The target is a PAAR motif family protein from Pseudomonas.

Target sequence: MTRNDQPAKPEAIYRLATQGSRTRKGGVIRQASAPLTIMLDDGQIVRVAQTGDDAEYPDGSRAHIISGAGTQGQLQEQAVALVGSALSNGDEIIDTPQNTALISKRQGVPMADDFLTSVG

Starting nanobody, numbered sequentially along its chain: QVQLQESGGGLVQAGGSLRLSCAASGNISSDDPMGWYRQAPGKEREFVAGILRGATLYADSVKGRFTISRDNAKNTVYLQMNSLKPEDTAVYYCAARWFLNYADYWGQGTQVTVSS

In silico complex, binder last:
Amino acid sequence: MTRNDQPAKPEAIYRLATQGSRTRKGGVIRQASAPLTIMLDDGQIVRVAQTGDDAEYPDGSRAHIISGAGTQGQLQEQAVALVGSALSNGDEIIDTPQNTALISKRQGVPMADDFLTSVG
Amino acid sequence: QVQLQESGGGLVQAGGSLRLSCAASGNISSDDPMGWYRQAPGKEREFVAGILRGATLYADSVKGRFTISRDNAKNTVYLQMNSLKPEDTAVYYCAARWFLNYADYWGQGTQVTVSS
């Protein structure tokens, strides 16, 4: 209860970003580096993306992920990335190639203060 | 309110196997994430493996050696640990409603010691 505002927040979901996740401005996460993998029901294995990973654009430029799950969702000092994570060029991750691994926001329970908060 | 009871820890030779169990009781369902963490002496608690809806997640350090599974009828989650190494020595904790380094409920822990 760090704010003086008490409205119940609706349930929301935040899918984990992985190799293959896409951004609003046409970037793709080509190389994901979190030390965490997801095994899906069909046996596919995908690697989780984290802050510091790059999106690559068709023009050859790159930008890096600058927000994610915050300190409650980090490994080795890097936060896992989510749909909704910001990039250093002002872009945003808007899709991920898997629909199973996600975080749910529970009604009435706040996320950590640094959840989806950009560095700087 | 959820209570978690781990079992199955012990002393094992390198290359050996152990199976940890965590029986959950209280207000918990098959949709609630369950998982395993570990803490070695002098280190922070780290995520090992978890069940998150229809997916299982593994830290790189255990991928291919450890398998998490769940028996909803017994309200129990398991960690099958194969090809154990001395660096797997730690207290292993069961967790419920977890995400990575966060969980609402923790078990008391069970010691796993892997000798060379």

All structures and outcomes here are computer predictions of binding, and none was measured.

The first round combined A55->P / F99->I / L100->Y, and it underperformed the starting template in silico by a wide margin. In the template, A55 of CDR2 rested on the target's T100. In CDR3, F99 lay against target L16, G73 and I103, and L100 against G73 and V80. The variant had no reliable pose, so the damage could not be traced to any one mutation.

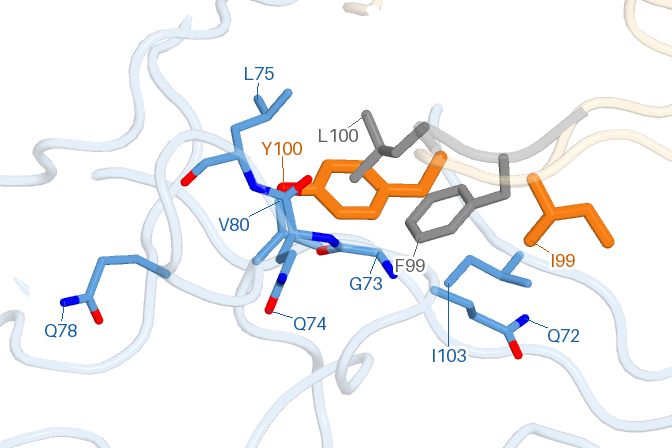
L100->Y and F99->I laid onto the earlier pose near target G73, V80 and I103, with old side chains gray, new ones orange and target residues blue. The close-ups each come from a single predicted structure, whose polar contacts are dashed; the text goes by what most predictions agree on, which may be fewer bonds.

Round two, L52->V / D104->T, performed on a par with the template, which was kept. The shorter side chain at CDR2 position 52 moved from target A101 to L102. In CDR3, threonine gave up D104's salt bridge to target R106, but the binder's D32 formed one instead, which may have covered the loss.

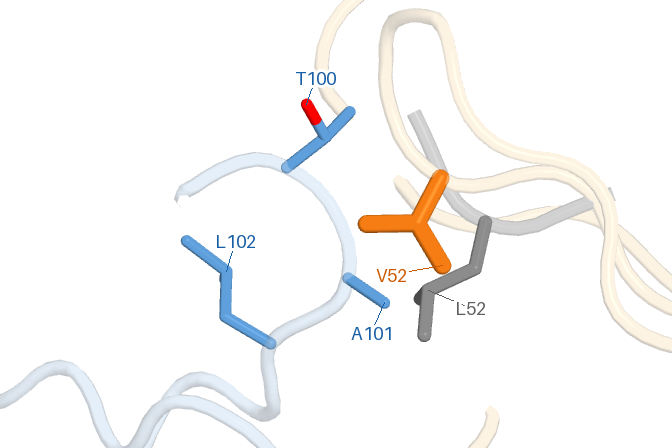
L52->V beside target T100, A101 and L102.

Y102->P came in round three and underperformed in silico. This CDR3 tyrosine had only grazed target R106, and proline only grazed Q72. Nearby, however, the binder's F99 lost its packing on target G73 and I103. Proline restricts the backbone, so it may have reshaped the loop at its neighbor's expense.

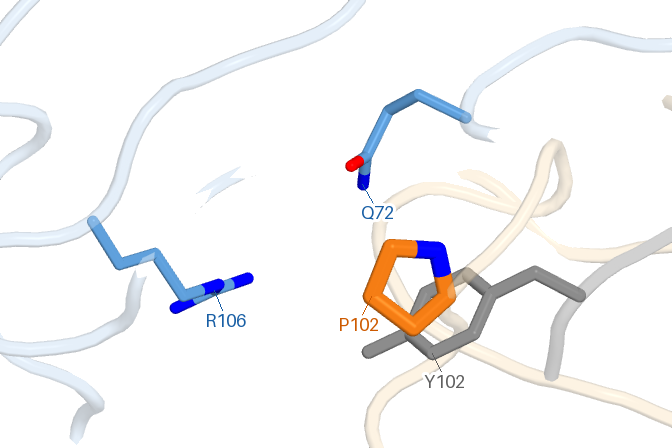
Y102->P with target Q72 and R106.

With G54->E / L100->Y, round four underperformed severely in silico. G54 in CDR2 had sat at the fringe of target D41 and T100, while L100 packed on G73 and V80, and no dependable pose remained. Glutamate might be repelled by D41, and tyrosine might be too large for the leucine's site. Both designs carrying L100->Y had lost their pose, though neither tested it alone.

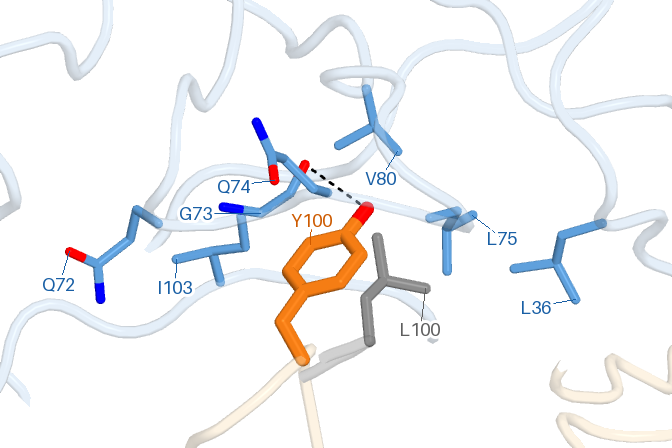
L100->Y among target L36, G73, L75 and V80.

Round five brought Y58->D / F99->I and came out level with the template, so neither was adopted. CDR2 position 58 kept its backbone hydrogen bond to target T37, a bond that needs no particular side chain. Isoleucine at 99 left target L16 and G73 and settled along the strand at L102, I103 and S104. It could evidently be accommodated, making it a less likely culprit in round one.

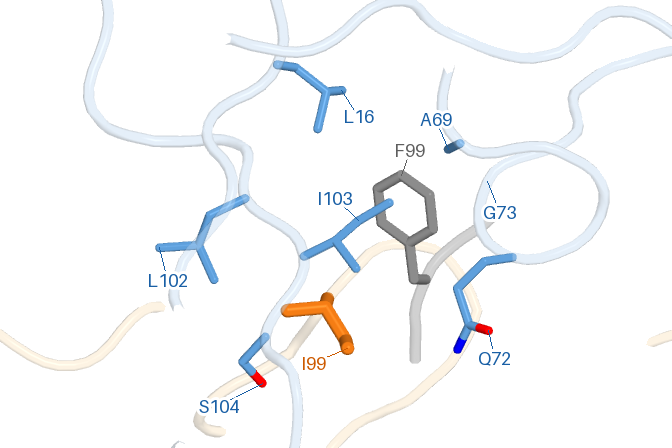
F99->I with target L16, G73, L102, I103 and S104.

A59->S, in round six, made no appreciable difference in silico and was set aside. Alanine and serine at this CDR2 position both merely brushed target P35 and L36, and the added hydroxyl found no partner there.

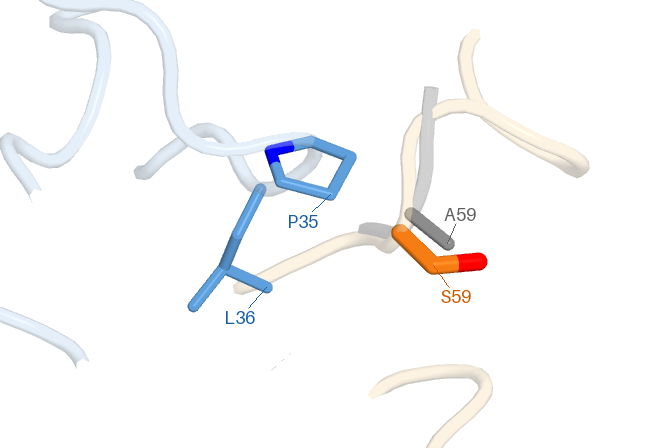
A59->S next to target P35 and L36.

In round seven, F99->L underperformed the template in silico. Phenylalanine had spanned target L16, G73 and I103, whereas leucine held only I103. Unlike isoleucine, it picked up nothing further along the strand, so it seems to have surrendered the ring's contacts without compensation.

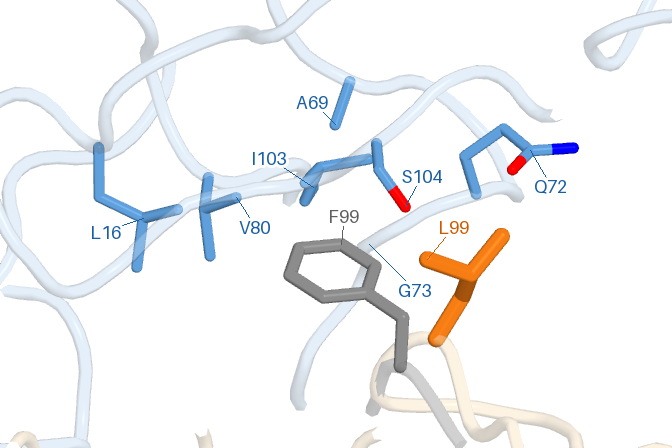
F99->L with target L16, G73 and I103.

Round eight changed the same position, F99->K, and the design underperformed in silico. No trustworthy pose emerged to replace the ring's packing on target L16, G73 and I103. A positive charge may be hard to house on this largely nonpolar patch, with target R106 in the vicinity.

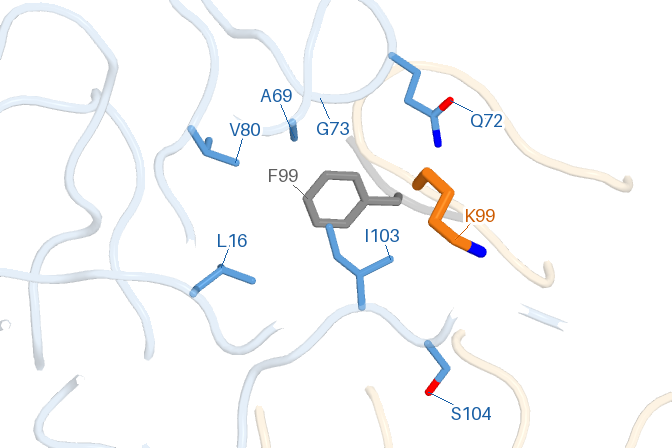
F99->K laid onto the earlier pose near target L16, G73 and I103.

Round nine was L100->I, which outperformed the template in silico and took its place. Isoleucine kept the leucine's contacts with target G73 and V80 and also reached L75, while the binder's Y102 came to rest on target Q72. The two side chains are equal in size and similarly hydrophobic, so the gain probably came from shape: branching closer to the backbone appeared to suit this target loop.

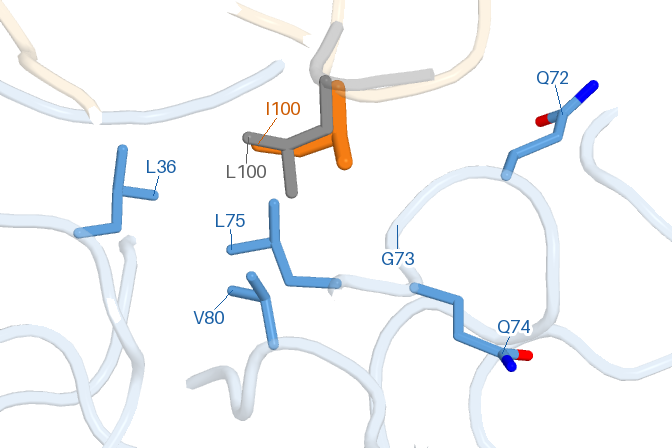
L100->I against target G73, L75 and V80.

The combination T56->K / W98->F / N101->S outperformed that design in silico in round ten, and all three mutations were carried forward. CDR2 position 56 kept its backbone bond to target M39, and CDR3 position 98 had no stable target contact with either ring. N101 had hydrogen-bonded to the backbone of target T71 and Q74 and paired its own backbone with Q72. Serine preserved these bonds and added one to the Q72 backbone, though it no longer packed on that residue. A small hydroxyl nestled among backbone groups is a plausible source of the gain, but it was not tested separately.

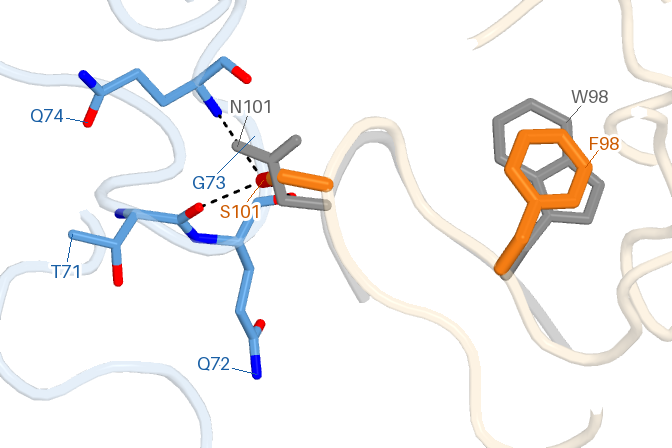
N101->S and W98->F, with the target loop from T71 to Q74.

Round eleven, L57->W / R97->K, heavily underperformed the new template in silico. In CDR2, L57 had packed on target L36, and the bulkier tryptophan lay on I38 and A101 instead. In CDR3, R97 had been close to the like charge of target R106, and lysine made no lasting contact. The binder's I100 also came away from target G73. The large ring may have disturbed the fit, although the lysine could share the blame.

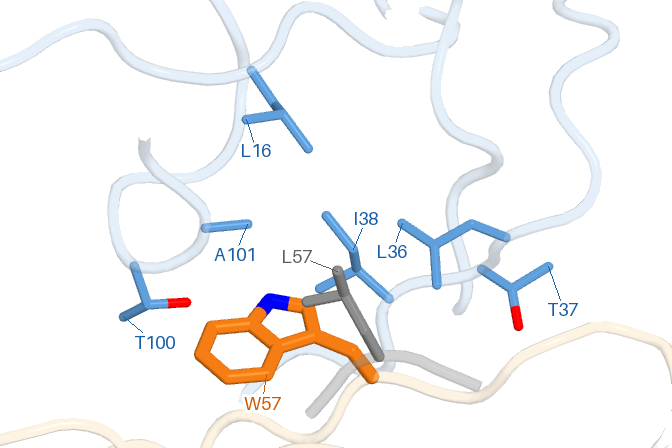
L57->W with target L36, I38 and A101.

I100->E followed in round twelve and also underperformed drastically in silico. Isoleucine had packed on target G73 and L75, and with glutamate no convincing pose was found. Burying a carboxylate against nonpolar surface means stripping away its water with little in return, which likely explains the drop.

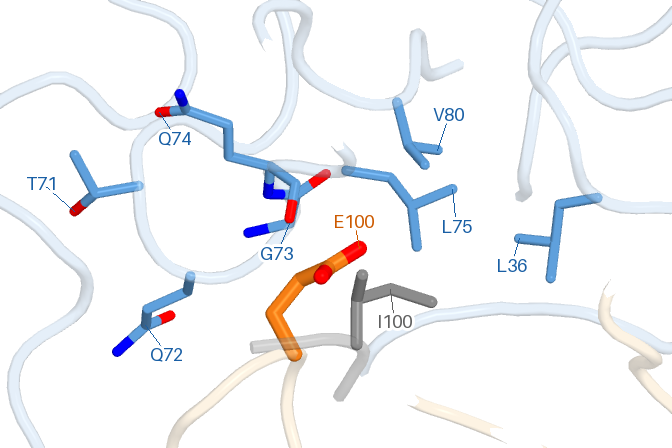
I100->E laid onto the earlier pose near target G73, L75 and V80.

In round thirteen the template received N27->K / S101->L, and the variant underperformed in silico. N27 in CDR1 had packed on target D5 and bonded to its backbone, but lysine made no steady contact despite its complementary charge. Leucine at 101 kept the backbone pairing with target Q72 and packed on Q72 and Q74, yet it could not supply serine's side-chain hydrogen bonds. Either loss of polar contacts could account for the result.

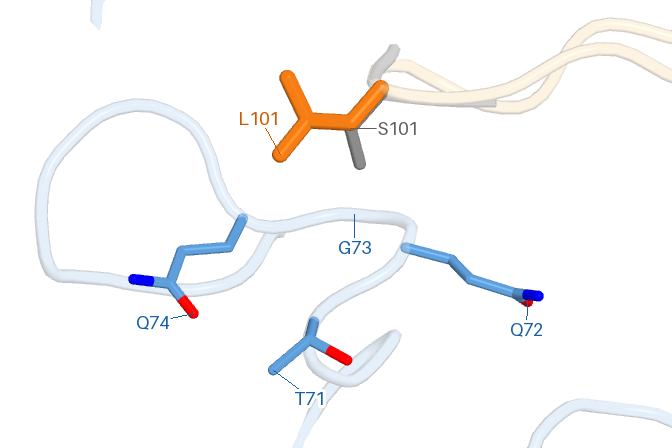
S101->L beside target T71, Q72 and Q74.

Round fourteen paired G54->Y / F99->N, outperformed the template in silico and became the new one. Position 54, previously hardly in contact, formed a backbone hydrogen bond with target D41, extending CDR2's pairing along the target strand. The binder's A55 gained packing on target L40, although L57 left L36. At 99, asparagine gave up the ring's contacts with target L16, A69, G73 and V80, but kept I103 and bonded to the backbone of S104. That bond may have supplied the compensation leucine lacked, though the credit cannot be divided between the two mutations.

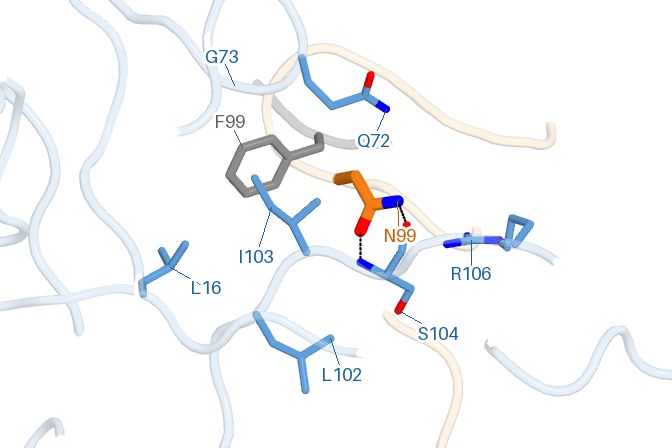
F99->N with target L16, G73, I103 and S104.

Three adjacent CDR2 mutations, Y54->R / A55->H / K56->I, made up round fifteen and underperformed sharply in silico. Arginine lost the backbone bond to target D41 and formed no salt bridge with it. Histidine at 55 hydrogen-bonded to target D41 and T100 but gave up alanine's packing on L40, while isoleucine at 56 kept the backbone bond to M39 and added packing there. In CDR3, N99 lost its bond to target S104 and I100 left G73. The new local contacts apparently did not make up for disturbing both loops.

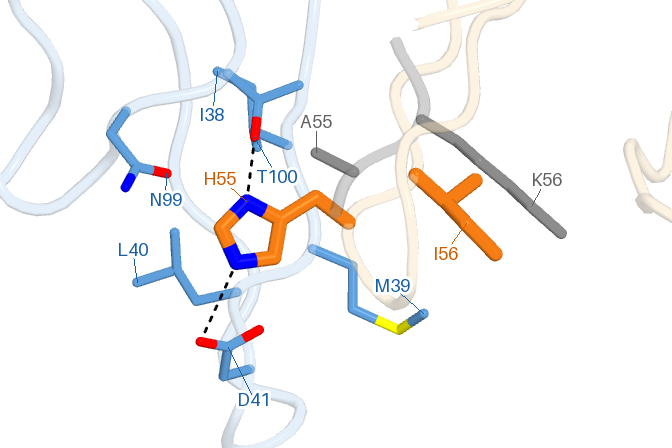
A55->H and K56->I near target M39, L40, D41 and T100.

Y54->H / I100->L, in round sixteen, underperformed the template in silico. Histidine packed on target D41 without the backbone bond, and the binder's A55 slipped off target L40. Leucine at 100 kept target G73 and I103 but exchanged L75 for V80. That echoed round nine, where isoleucine reached L75 and did better, although the histidine may also have contributed.

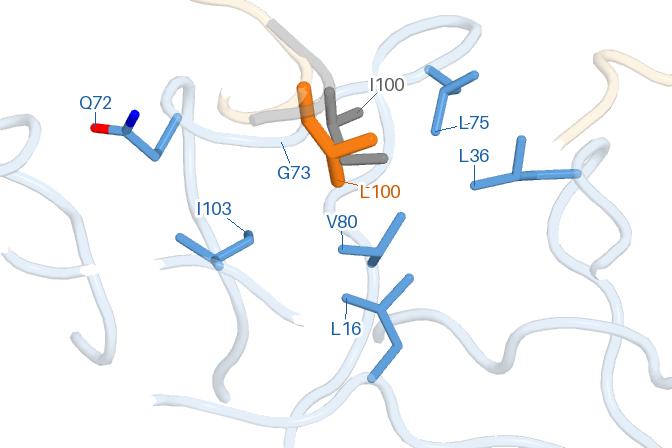
I100->L with target G73, L75, V80 and I103.

The best design overall was the template from round fourteen, carrying G54->Y / T56->K / W98->F / F99->N / L100->I / N101->S. It far outperformed the starting nanobody in silico, and its interface was predicted with confidence.

Final sequence: QVQLQESGGGLVQAGGSLRLSCAASGNISSDDPMGWYRQAPGKEREFVAGILRYAKLYADSVKGRFTISRDNAKNTVYLQMNSLKPEDTAVYYCAARFNISYADYWGQGTQVTVSS

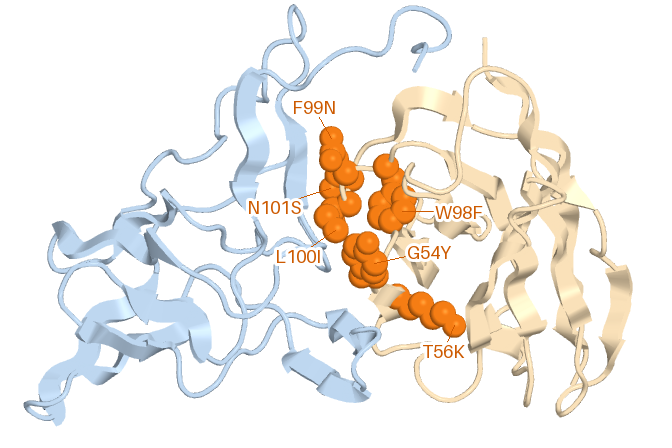
The final complex, with the target in pale blue, the binder in pale orange and the side chains that differ from the start as orange spheres.

For this target, the predictions favor a binder that pairs its backbone with the stretch from P35 to D41. In the best design, binder positions 60, 58, 56 and 54 bonded to target P35, T37, M39 and D41, respectively. Side chains could vary at 56 and 58, whereas designs with glutamate, arginine or histidine at 54 fared worse than their templates, always alongside other mutations. Tyrosine at 54, a small A55 and an aliphatic L57 were the favored arrangement. The binder's D60 and D104 added salt bridges to target R47 and R106, though the latter appeared replaceable.

In CDR3, the predictions favor isoleucine at 100, against target G73 and L75, which was the only gain isolated by a single mutation. At 101 they lean toward a small hydrogen-bonding side chain facing the backbone of target T71 to Q74. At 99 they allow either broad nonpolar packing or an asparagine that touches target I103 and bonds to S104. They argue against lysine or leucine at 99, glutamate at 100 and proline at 102, and less certainly against large rings at 55, 57 and 100.